The target is a DUF559 domain-containing protein from a Hyphomonadaceae bacterium, possibly just one domain of it. The binder is a nanobody, numbered sequentially along its chain rather than by an antibody scheme.

Target sequence: MRNAKTQKFARSLRNSPTKAETILWKILRNLNIEKVKFRRQHPIPPYITDFAALEIKLIIEVDGATHSTEAELMYDQARTNFLVEKGFEIIRVWNDDIYKNLSGVLEYLASRISELKQTNKQTH

Starting nanobody: QVQLQESGGGLVQAGGSLRLSCAASGSISSNGIMTWYRQAPGKQREWVATMITERYKTYASSVEGRFTLSRDNAKNTVYLQMNSLKPEDTAVYYCNLVWDGDDYWGQGTQVTVSS

Structure prediction before any mutation:
Amino acid sequence: MRNAKTQKFARSLRNSPTKAETILWKILRNLNIEKVKFRRQHPIPPYITDFAALEIKLIIEVDGATHSTEAELMYDQARTNFLVEKGFEIIRVWNDDIYKNLSGVLEYLASRISELKQTNKQTH
Amino acid sequence: QVQLQESGGGLVQAGGSLRLSCAASGSISSNGIMTWYRQAPGKQREWVATMITERYKTYASSVEGRFTLSRDNAKNTVYLQMNSLKPEDTAVYYCNLVWDGDDYWGQGTQVTVSS
């Protein structure tokens, strides 16, 4: 209950996508590498992820440059630990990289998607 | 400010080919993301193809194998080579550039494929 209220409050503060999130989604929704599909604002309770490709257990998080309080750092670490324990890989992408090097961001994501897809294929 | 100019549209018989061009004005590095969309009458705009980099190009399943992206960096131009055209490819084709935190649209070029 308390975690759900906290997450709902944080989501309420971010009720509009950032410019960077909007730009990245425009491309990810049509990124057709290995037929992997992304979902926006996908819940993995108690958390909400920015973008998730559930088939390959990949989460993409878009971060601003501001990162200020100890409470925020502890929340981010707990969130990361939880998602990793669920089997997800998390890639964090900075706003500035989306603005100034989007092709590099997308090339990295495409390469990682292909690697994750190939690993699943080999291990069953 | 960046401006996009599409060209190469026209009327072609089914099975024919056209090459669309999208030329960008201004100083643009090769790390801009160029995307083609199309819109047939009475339909929603549909994604066609994206050039992420020269090595990473993605295509809608409806055009994969028939359409090919290429780029001429000296001219700041991306091309869409459209082969084996079908009447279903009839649409206004738009190019889009995402660069330096903004996106830009061309005015569109008409492609008409007759039976």
């Amino acid at each position: 209950m308390r975690n759900a209220k906290t997450q709902k409050f944080a989501r309420s503060l971010r009720n509009s996508p950032t410019k960077a999130e909007t730009i990245l989604w425009k491309i990810l929704r049509n990124l057709n590498i290995e037929k992997v599909k992304f979902r926006r604002q996908h819940p993995i309770p108690p958390y909400i992820t920015d973008f998730a490709a559930l088939e390959i257990k990949l989460i993409i998080e878009v971060d601003g440059a501001t990162h200020s309080t100890e409470a925020e750092l502890m929340y981010d670490q707990a969130r990361t630990n939880f998602l990793v324990e669920k089997g997800f890989e998390i890639i964090r992408v900075w706003n500035d990289d989306i603005y100034k090097n989007l092709s590099g961001v997308l090339e990295y994501l495409a390469s990682r998607i292909s690697e994750l897809k190939q690993t699943n294929k080999q291990t069953h | 400010q960046v401006q996009l100019q599409e060209s190469g549209g026209g009327l072609v018989q089914a099975g024919g080919s056209l090459r669309l061009s999208c030329a960008a004005s201004g100083s643009i590095s090769s790390n801009g993301i160029m995307t083609w969309y199309r819109q047939a009458p009475g339909k929603q705009r549909e994604w066609v193809a994206t050039m992420i980099t020269e090595r990473y190009k993605t295509y809608a399943s409806s055009v994969e194998g028939r359409f090919t992206l290429s780029r001429d960096n000296a001219k700041n131009t991306v091309y869409l080579q459209m082969n084996s055209l079908k009447p279903e490819d009839t649409a206004v084709y738009y190019c889009n550039l995402v660069w330096d935190g903004d996106d830009y649209w061309g005015q569109g070029t008409q492609v008409t494929v007759s039976s």

The site is largely helical and spans two stretches of the target, Lys19 to Ile33 and Tyr99 to Ala110. It mixes hydrophobic residues, such as Leu102 and Leu106, with charged ones, including Lys19, Lys26 and Glu107. Every structure and binding effect here, however plausible, is computed rather than measured.

## Candidate 1

Q: How does p.Ile52Gln rate as a change to the nanobody?

A: Very harmful, by prediction. The binder's Ile52, in CDR2, rests against target Leu106, and with glutamine the model finds no reliable pose. A polar amide is probably a poor partner for that leucine.

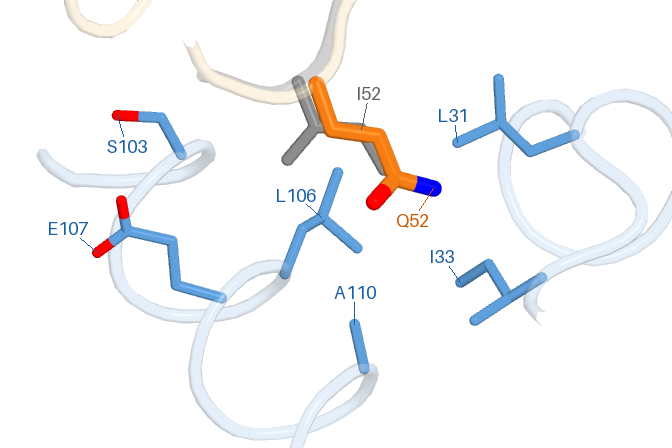
The p.Ile52Gln mutation near target Leu106, with the old side chain gray, the new one orange and target residues blue. Here and below, any dashes link polar atoms that lie close in one sampled model; the text counts only contacts that most of the models share.

## Candidate 2

Q: Before I order p.Ile52Val + p.Tyr56Phe + p.Tyr59Trp + p.Val98Gly, does it hurt binding?

A: Yes, predicted binding suffers badly, and no convincing complex forms. The original residues meet target Leu106, Glu107 and Ala110, Asn32, and Leu102, respectively. Glycine removes the CDR3 side chain that covers Leu102, a plausible cost, though no mutation is isolated.

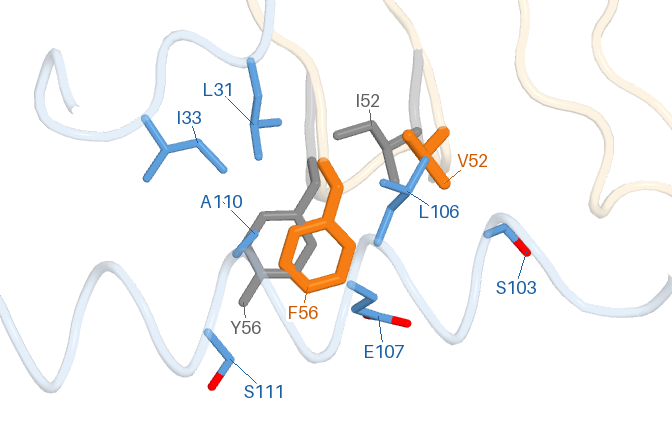
The p.Tyr56Phe and p.Ile52Val mutations, laid onto the earlier pose, near target Leu106, Glu107 and Ala110.

## Candidate 3

Q: What happens to binding in the p.Gly101Asp variant?

A: It is predicted to fall sharply, with no dependable pose. The backbone of Gly101, in CDR3, hydrogen bonds to target Lys19 and the Tyr99 backbone. Aspartate might seem a match for the lysine, but glycine's small size and flexibility may matter more.

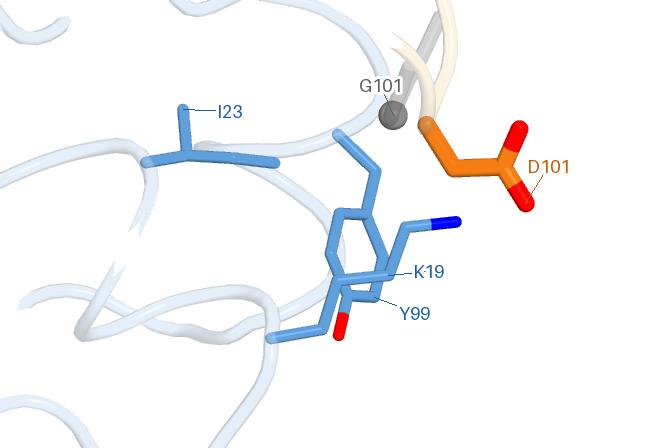
The p.Gly101Asp mutation, laid onto the earlier pose, near target Lys19, Ile23 and Tyr99.

## Candidate 4

Q: How would you characterise the outcome of p.Asn31Leu?

A: Severely impaired binding in the model, which no longer settles on a pose. Asn31, in CDR1, only grazes target Lys100, Asn101 and Ser103, so lost contacts explain little. This polar spot may not suit a hydrophobic side chain.

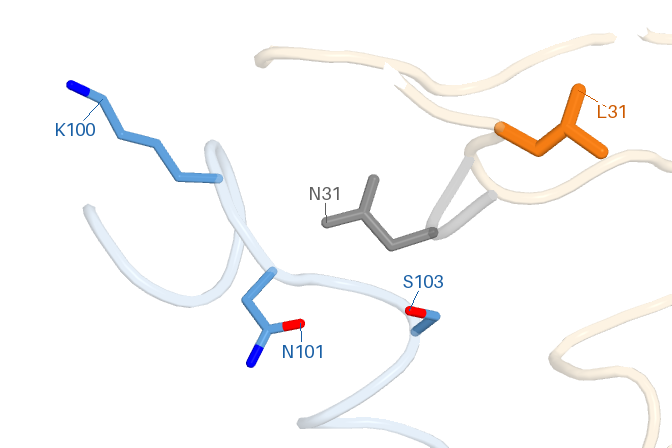
The p.Asn31Leu mutation, laid onto the earlier pose, near target Lys100, Asn101 and Ser103.

## Candidate 5

Q: How does p.Asn31Ser + p.Tyr59His + p.Val98Phe + p.Asp100Phe rate?

A: Most likely very harmful, with no trustworthy pose predicted. Two large rings enter CDR3, where Val98 touches target Leu102 and Asp100 pairs backbones with Tyr99. Crowding is possible, but the changes at binder positions 31 and 59 cannot be excluded.

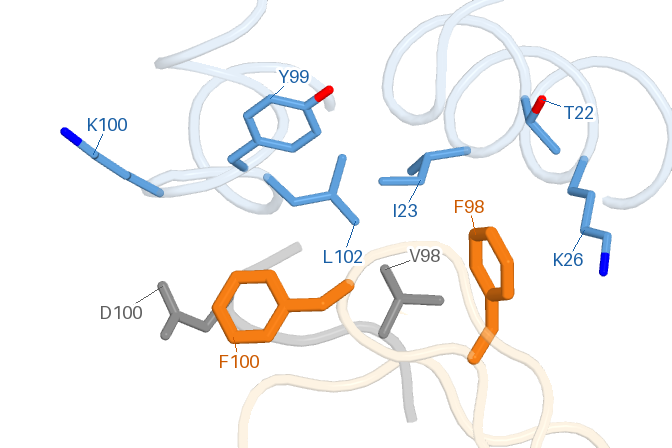
The p.Val98Phe and p.Asp100Phe mutations near target Ile23, Tyr99 and Leu102.

## Candidate 6

Q: Before I order p.Thr58Arg + p.Tyr59Trp + p.Asp100His, does it hurt binding?

A: Yes, predicted binding drops steeply, and the placement becomes uncertain. In CDR2, Thr58 lies against target Ile33 and the Tyr59 backbone bonds to target Asn32, while CDR3's Asp100 bonds to Tyr99. A long, charged arginine may fit poorly beside the isoleucine, but the cause is unresolved.

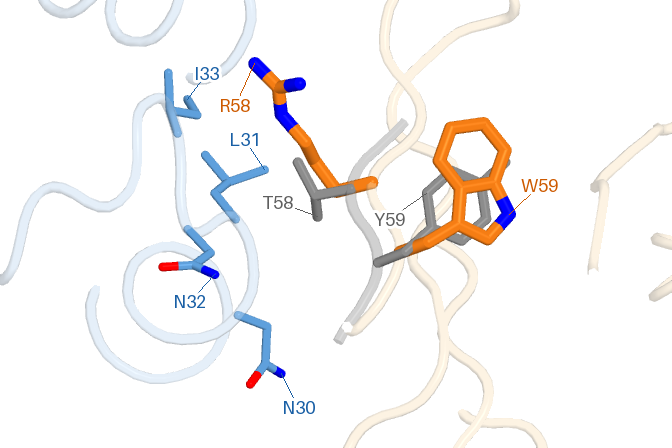
The p.Thr58Arg and p.Tyr59Trp mutations near target Leu31, Asn32 and Ile33.

## Candidate 7

Q: What happens to binding in the p.Asn96Asp variant?

A: It is predicted to go up. Asn96, at the base of CDR3, has no lasting contact with the target, whereas aspartate forms a salt bridge with target Lys26. Adding a complementary charge with almost no change in shape probably explains the gain. This becomes the working design.

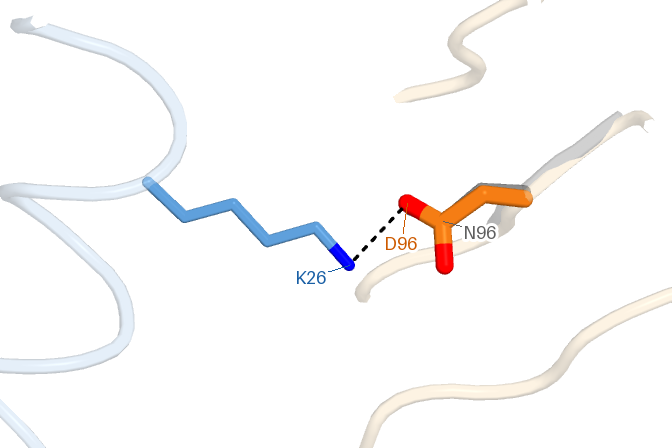
The p.Asn96Asp mutation beside target Lys26.

## Candidate 8

Q: How would you characterise the outcome of p.Ile52Tyr?

A: Greatly impaired binding is predicted, with no credible pose. Tyrosine replaces the compact side chain lying on target Leu106, and its ring may be too bulky for the space.

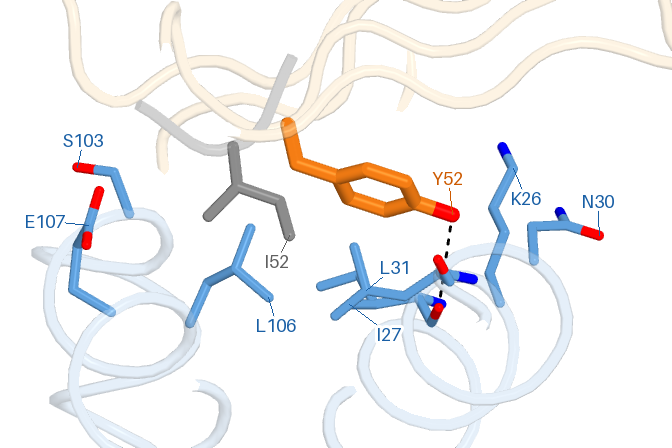
The p.Ile52Tyr mutation near target Ile27, Leu31 and Leu106.

## Candidate 9

Q: How does p.Ile52Arg + p.Tyr59Trp + p.Gly101Phe + p.Asp103Glu rate?

A: Strongly harmful in the model, which cannot place the nanobody reliably. The original residues engage target Leu106, Asn32, Lys19 and Tyr99, and Lys26, respectively. Arginine brings charge to a hydrophobic contact and phenylalanine brings bulk to a glycine position, so either could contribute.

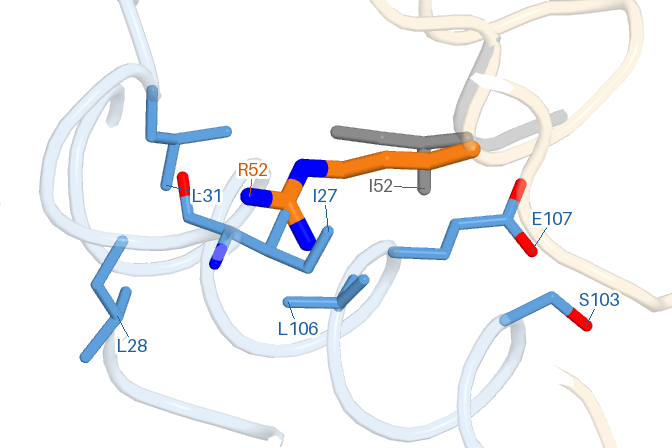
The p.Ile52Arg mutation, laid onto the earlier pose, near target Ile27, Leu31 and Leu106.

## Candidate 10

Q: Before I order p.Asn31Ser + p.Ile33Val + p.Thr53Ser + p.Asp103Glu, does it hurt binding?

A: No, it is predicted to help, and all four mutations join the working design. In CDR1, Ser31 keeps the hydrogen bond that Asn31 now makes to the target's Lys100 backbone. It also touches Asn101 and pairs backbones with Leu102 and Ser103. Val33 retains isoleucine's packing against target Leu102, Ser103 and Leu106.

In CDR2, Ser53 adds a hydrogen bond to its contact with target Glu107. In CDR3, the longer Glu103 keeps the salt bridge with target Lys26 and also lies against it. Elsewhere, binder Tyr37 bonds to Lys26, the Ile52 backbone bonds to Ser103, and Val98 reaches Ile23. Smaller side chains may let the surfaces sit closer, but the credit belongs to the set.

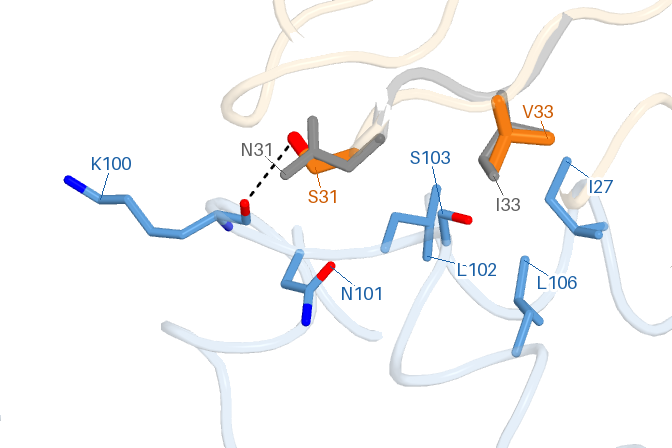
The p.Ile33Val and p.Asn31Ser mutations near target Lys100, Asn101, Leu102, Ser103 and Leu106.

## Candidate 11

Q: What happens to binding in the p.Gly32Glu + p.Arg55Gln + p.Tyr59Trp + p.Asp100Asn variant?

A: It is predicted to go down, although the mutated positions keep their contacts. Binder residues 32 and 55 still only brush target Ser103 and Glu107, while 59 and 100 retain their backbone bonds. The losses lie elsewhere: Ser31 no longer bonds to target Leu102, and Tyr37 and Val98 let go of Lys26. The contacts do not reveal which mutation is responsible.

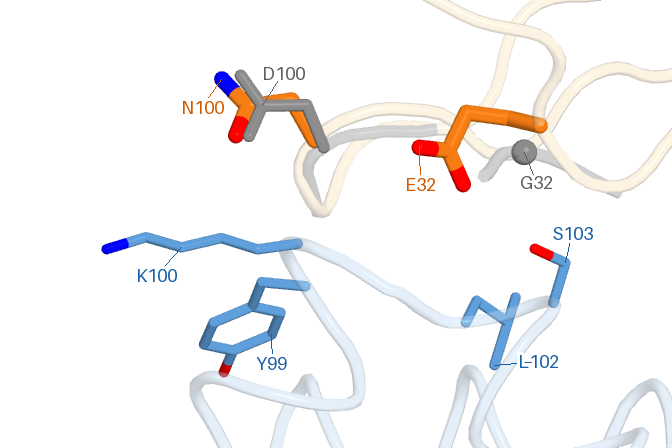
The p.Asp100Asn and p.Gly32Glu mutations near target Tyr99, Lys100 and Ser103.

## Candidate 12

Q: How would you characterise the outcome of p.Thr35Glu + p.Ser53Lys + p.Gly101Tyr?

A: Impaired binding, by prediction, despite new contacts. Glu35 bridges to target Lys26 and presses on Ile27, which threonine hardly reaches. Lys53 touches target Ser103 and Glu107 but loses serine's hydrogen bond. Tyr101 keeps the bond to target Lys19 but trades the Tyr99 backbone pairing for packing on Tyr99 and Lys100.

Contacts around target Ser103 rearrange, binder Val98 leaves Ile23, and Asp102 loses its salt bridge with Lys19. These losses apparently outweigh the gains.

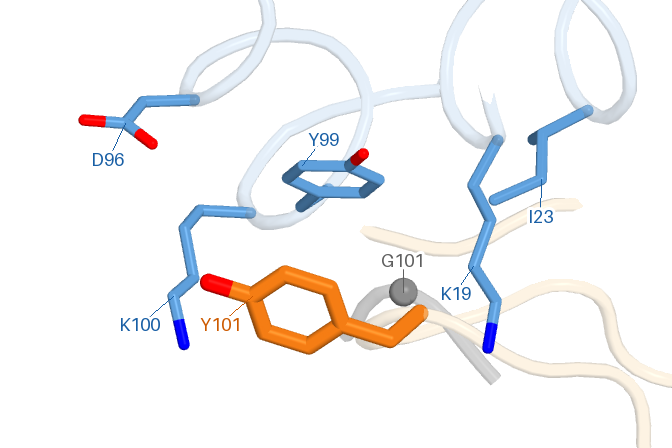
The p.Gly101Tyr mutation near target Lys19, Tyr99 and Lys100.

## Candidate 13

Q: How does p.Val33Thr + p.Ile52Pro + p.Gly101Pro + p.Glu103Asp rate?

A: Very harmful, most likely, as no reliable pose is predicted. Binder residues 52 and 101 both hydrogen bond through their backbones, and proline restricts the backbone and removes its amide hydrogen. Threonine also adds polarity beside target Leu102 and Leu106, while aspartate shortens the reach to Lys26. These effects cannot be separated.

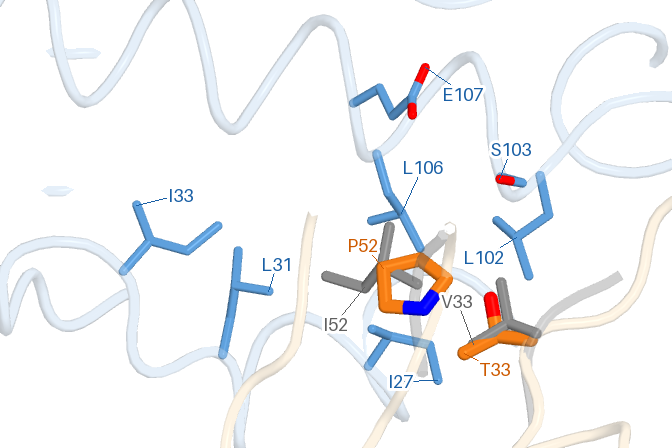
The p.Ile52Pro and p.Val33Thr mutations, laid onto the earlier pose, near target Leu102, Ser103 and Leu106.

## Candidate 14

Q: Before I order p.Asp100Glu, does it hurt binding?

A: No, the prediction is essentially neutral. Either residue pairs its backbone with that of target Tyr99, so the extra side-chain length seems unimportant. The working design keeps aspartate.

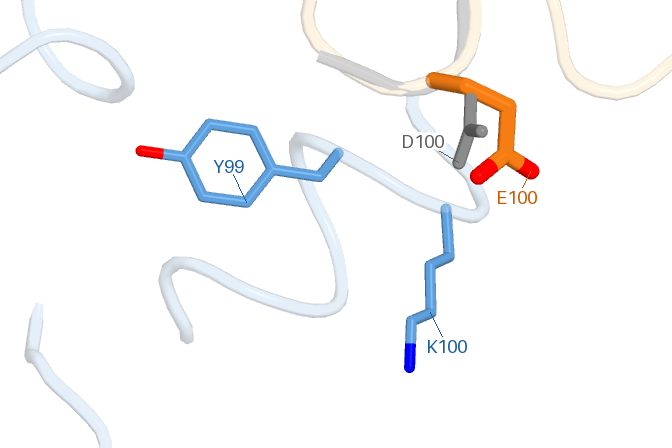
The p.Asp100Glu mutation near target Tyr99 and Lys100.

## Candidate 15

Q: What happens to binding in the p.Ile52Val + p.Tyr56Leu + p.Val98Ile variant?

A: It is predicted to go up, and this becomes the working design. Val52 stays on target Leu106 and packs against Ser103 in place of a backbone bond. Leu56 covers target Glu107 and Ala110 as tyrosine does. Ile98 keeps target Ile23 and Leu102 and exchanges Lys26 for Ile27, which binder Val33 now also reaches.

Better hydrophobic fit may outweigh the lost hydrogen bonds, including those from binder Ser31 to Leu102 and Tyr37 to Lys26. No single mutation can claim the gain, but valine at 52, also present in candidate 2, is evidently acceptable in this company.

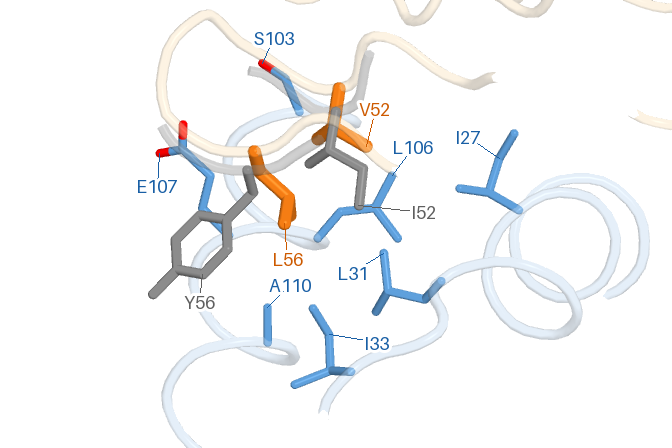
The p.Tyr56Leu and p.Ile52Val mutations near target Ser103, Leu106, Glu107 and Ala110.

## Candidate 16

Q: How would you characterise the outcome of p.Asp100Arg?

A: Essentially unchanged binding in the model. Asp100 now has a salt bridge with target Lys100, which arginine gives up while keeping the backbone pairing with Tyr99. Tolerance of a charge reversal suggests that the bridge adds little. Aspartate stays.

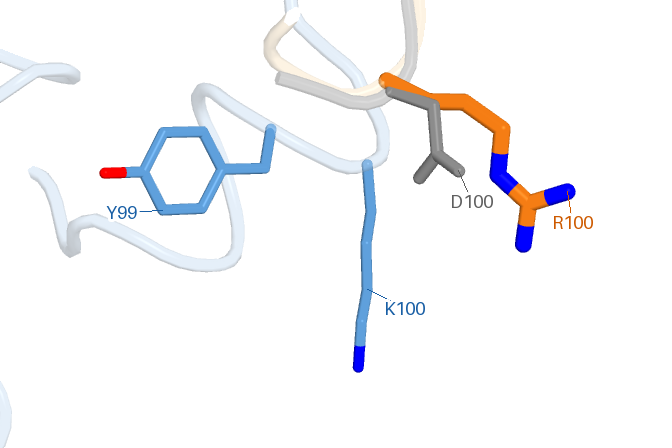
The p.Asp100Arg mutation near target Tyr99 and Lys100.

## Candidate 17

Q: How does p.Val52Arg + p.Leu56Lys + p.Thr58Leu + p.Asp102Tyr rate?

A: Severely harmful by prediction, with no convincing pose. Two long, positive side chains replace the hydrophobic ones on target Leu106 and Ala110. Leucine enlarges the residue now touching target Leu31, and tyrosine removes the acid paired with Lys19. Any of these could contribute.

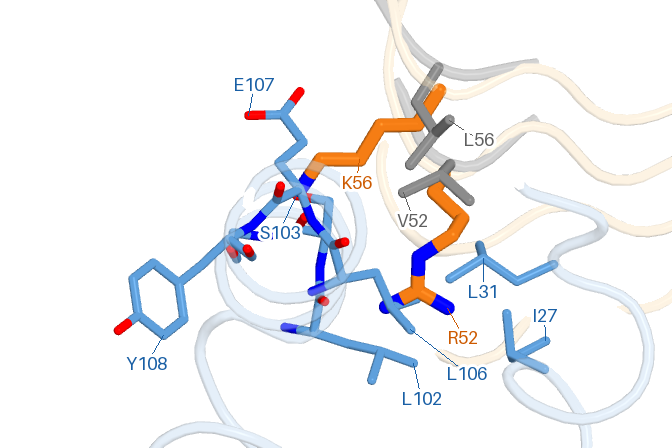
The p.Val52Arg and p.Leu56Lys mutations, laid onto the earlier pose, near target Ser103, Leu106 and Glu107.

## What the target wants

The best design is candidate 15, which also carries the mutations of candidates 7 and 10. It is predicted to bind far better than the starting nanobody, with a confidently modelled interface.

Final nanobody: QVQLQESGGGLVQAGGSLRLSCAASGSISSSGVMTWYRQAPGKQREWVATMVSERLKTYASSVEGRFTLSRDNAKNTVYLQMNSLKPEDTAVYYCDLIWDGDEYWGQGTQVTVSS

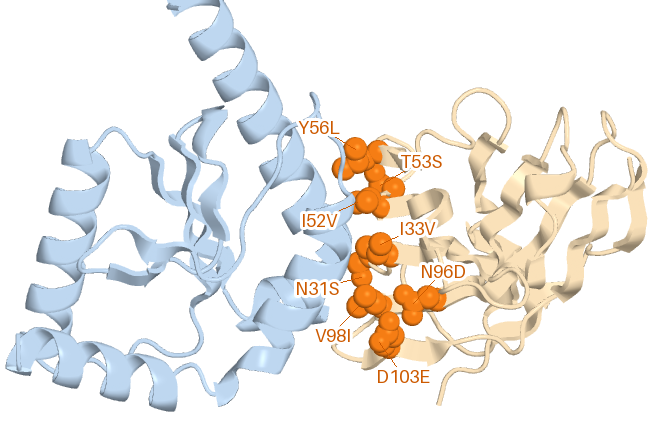
The final complex, with the target pale blue, the binder pale orange and side chains that differ from the start as orange spheres.

The predictions favor compact aliphatic side chains at the centre. Binder Val33, Val52 and Ile98 together cover target Ile23, Ile27, Leu102 and Leu106. Leu56 extends this surface to Ala110, while Trp47, Thr50 and Thr58 meet target Asn30, Ile27 and Leu31.

Around that centre, they favor small residues that hydrogen bond: Ser31 to the target's Lys100 and Ser103 backbones, Ser53 to Glu107, and Gly101 to Lys19 and Tyr99. Position 100 seems to work mainly through its backbone and accepts either charge. Complementary charges complete the rim, with binder Asp102 facing Lys19, Glu103 facing Lys26 and Arg55 facing Glu107. Asp96 is the only mutation to help on its own, although its bridge to Lys26 is not among the final model's main contacts.

The predictions argue against polar or bulky residues at binder position 52, leucine at 31 and replacement of Gly101. Every candidate that alters Tyr59 also fares worse, though that change is never tested alone.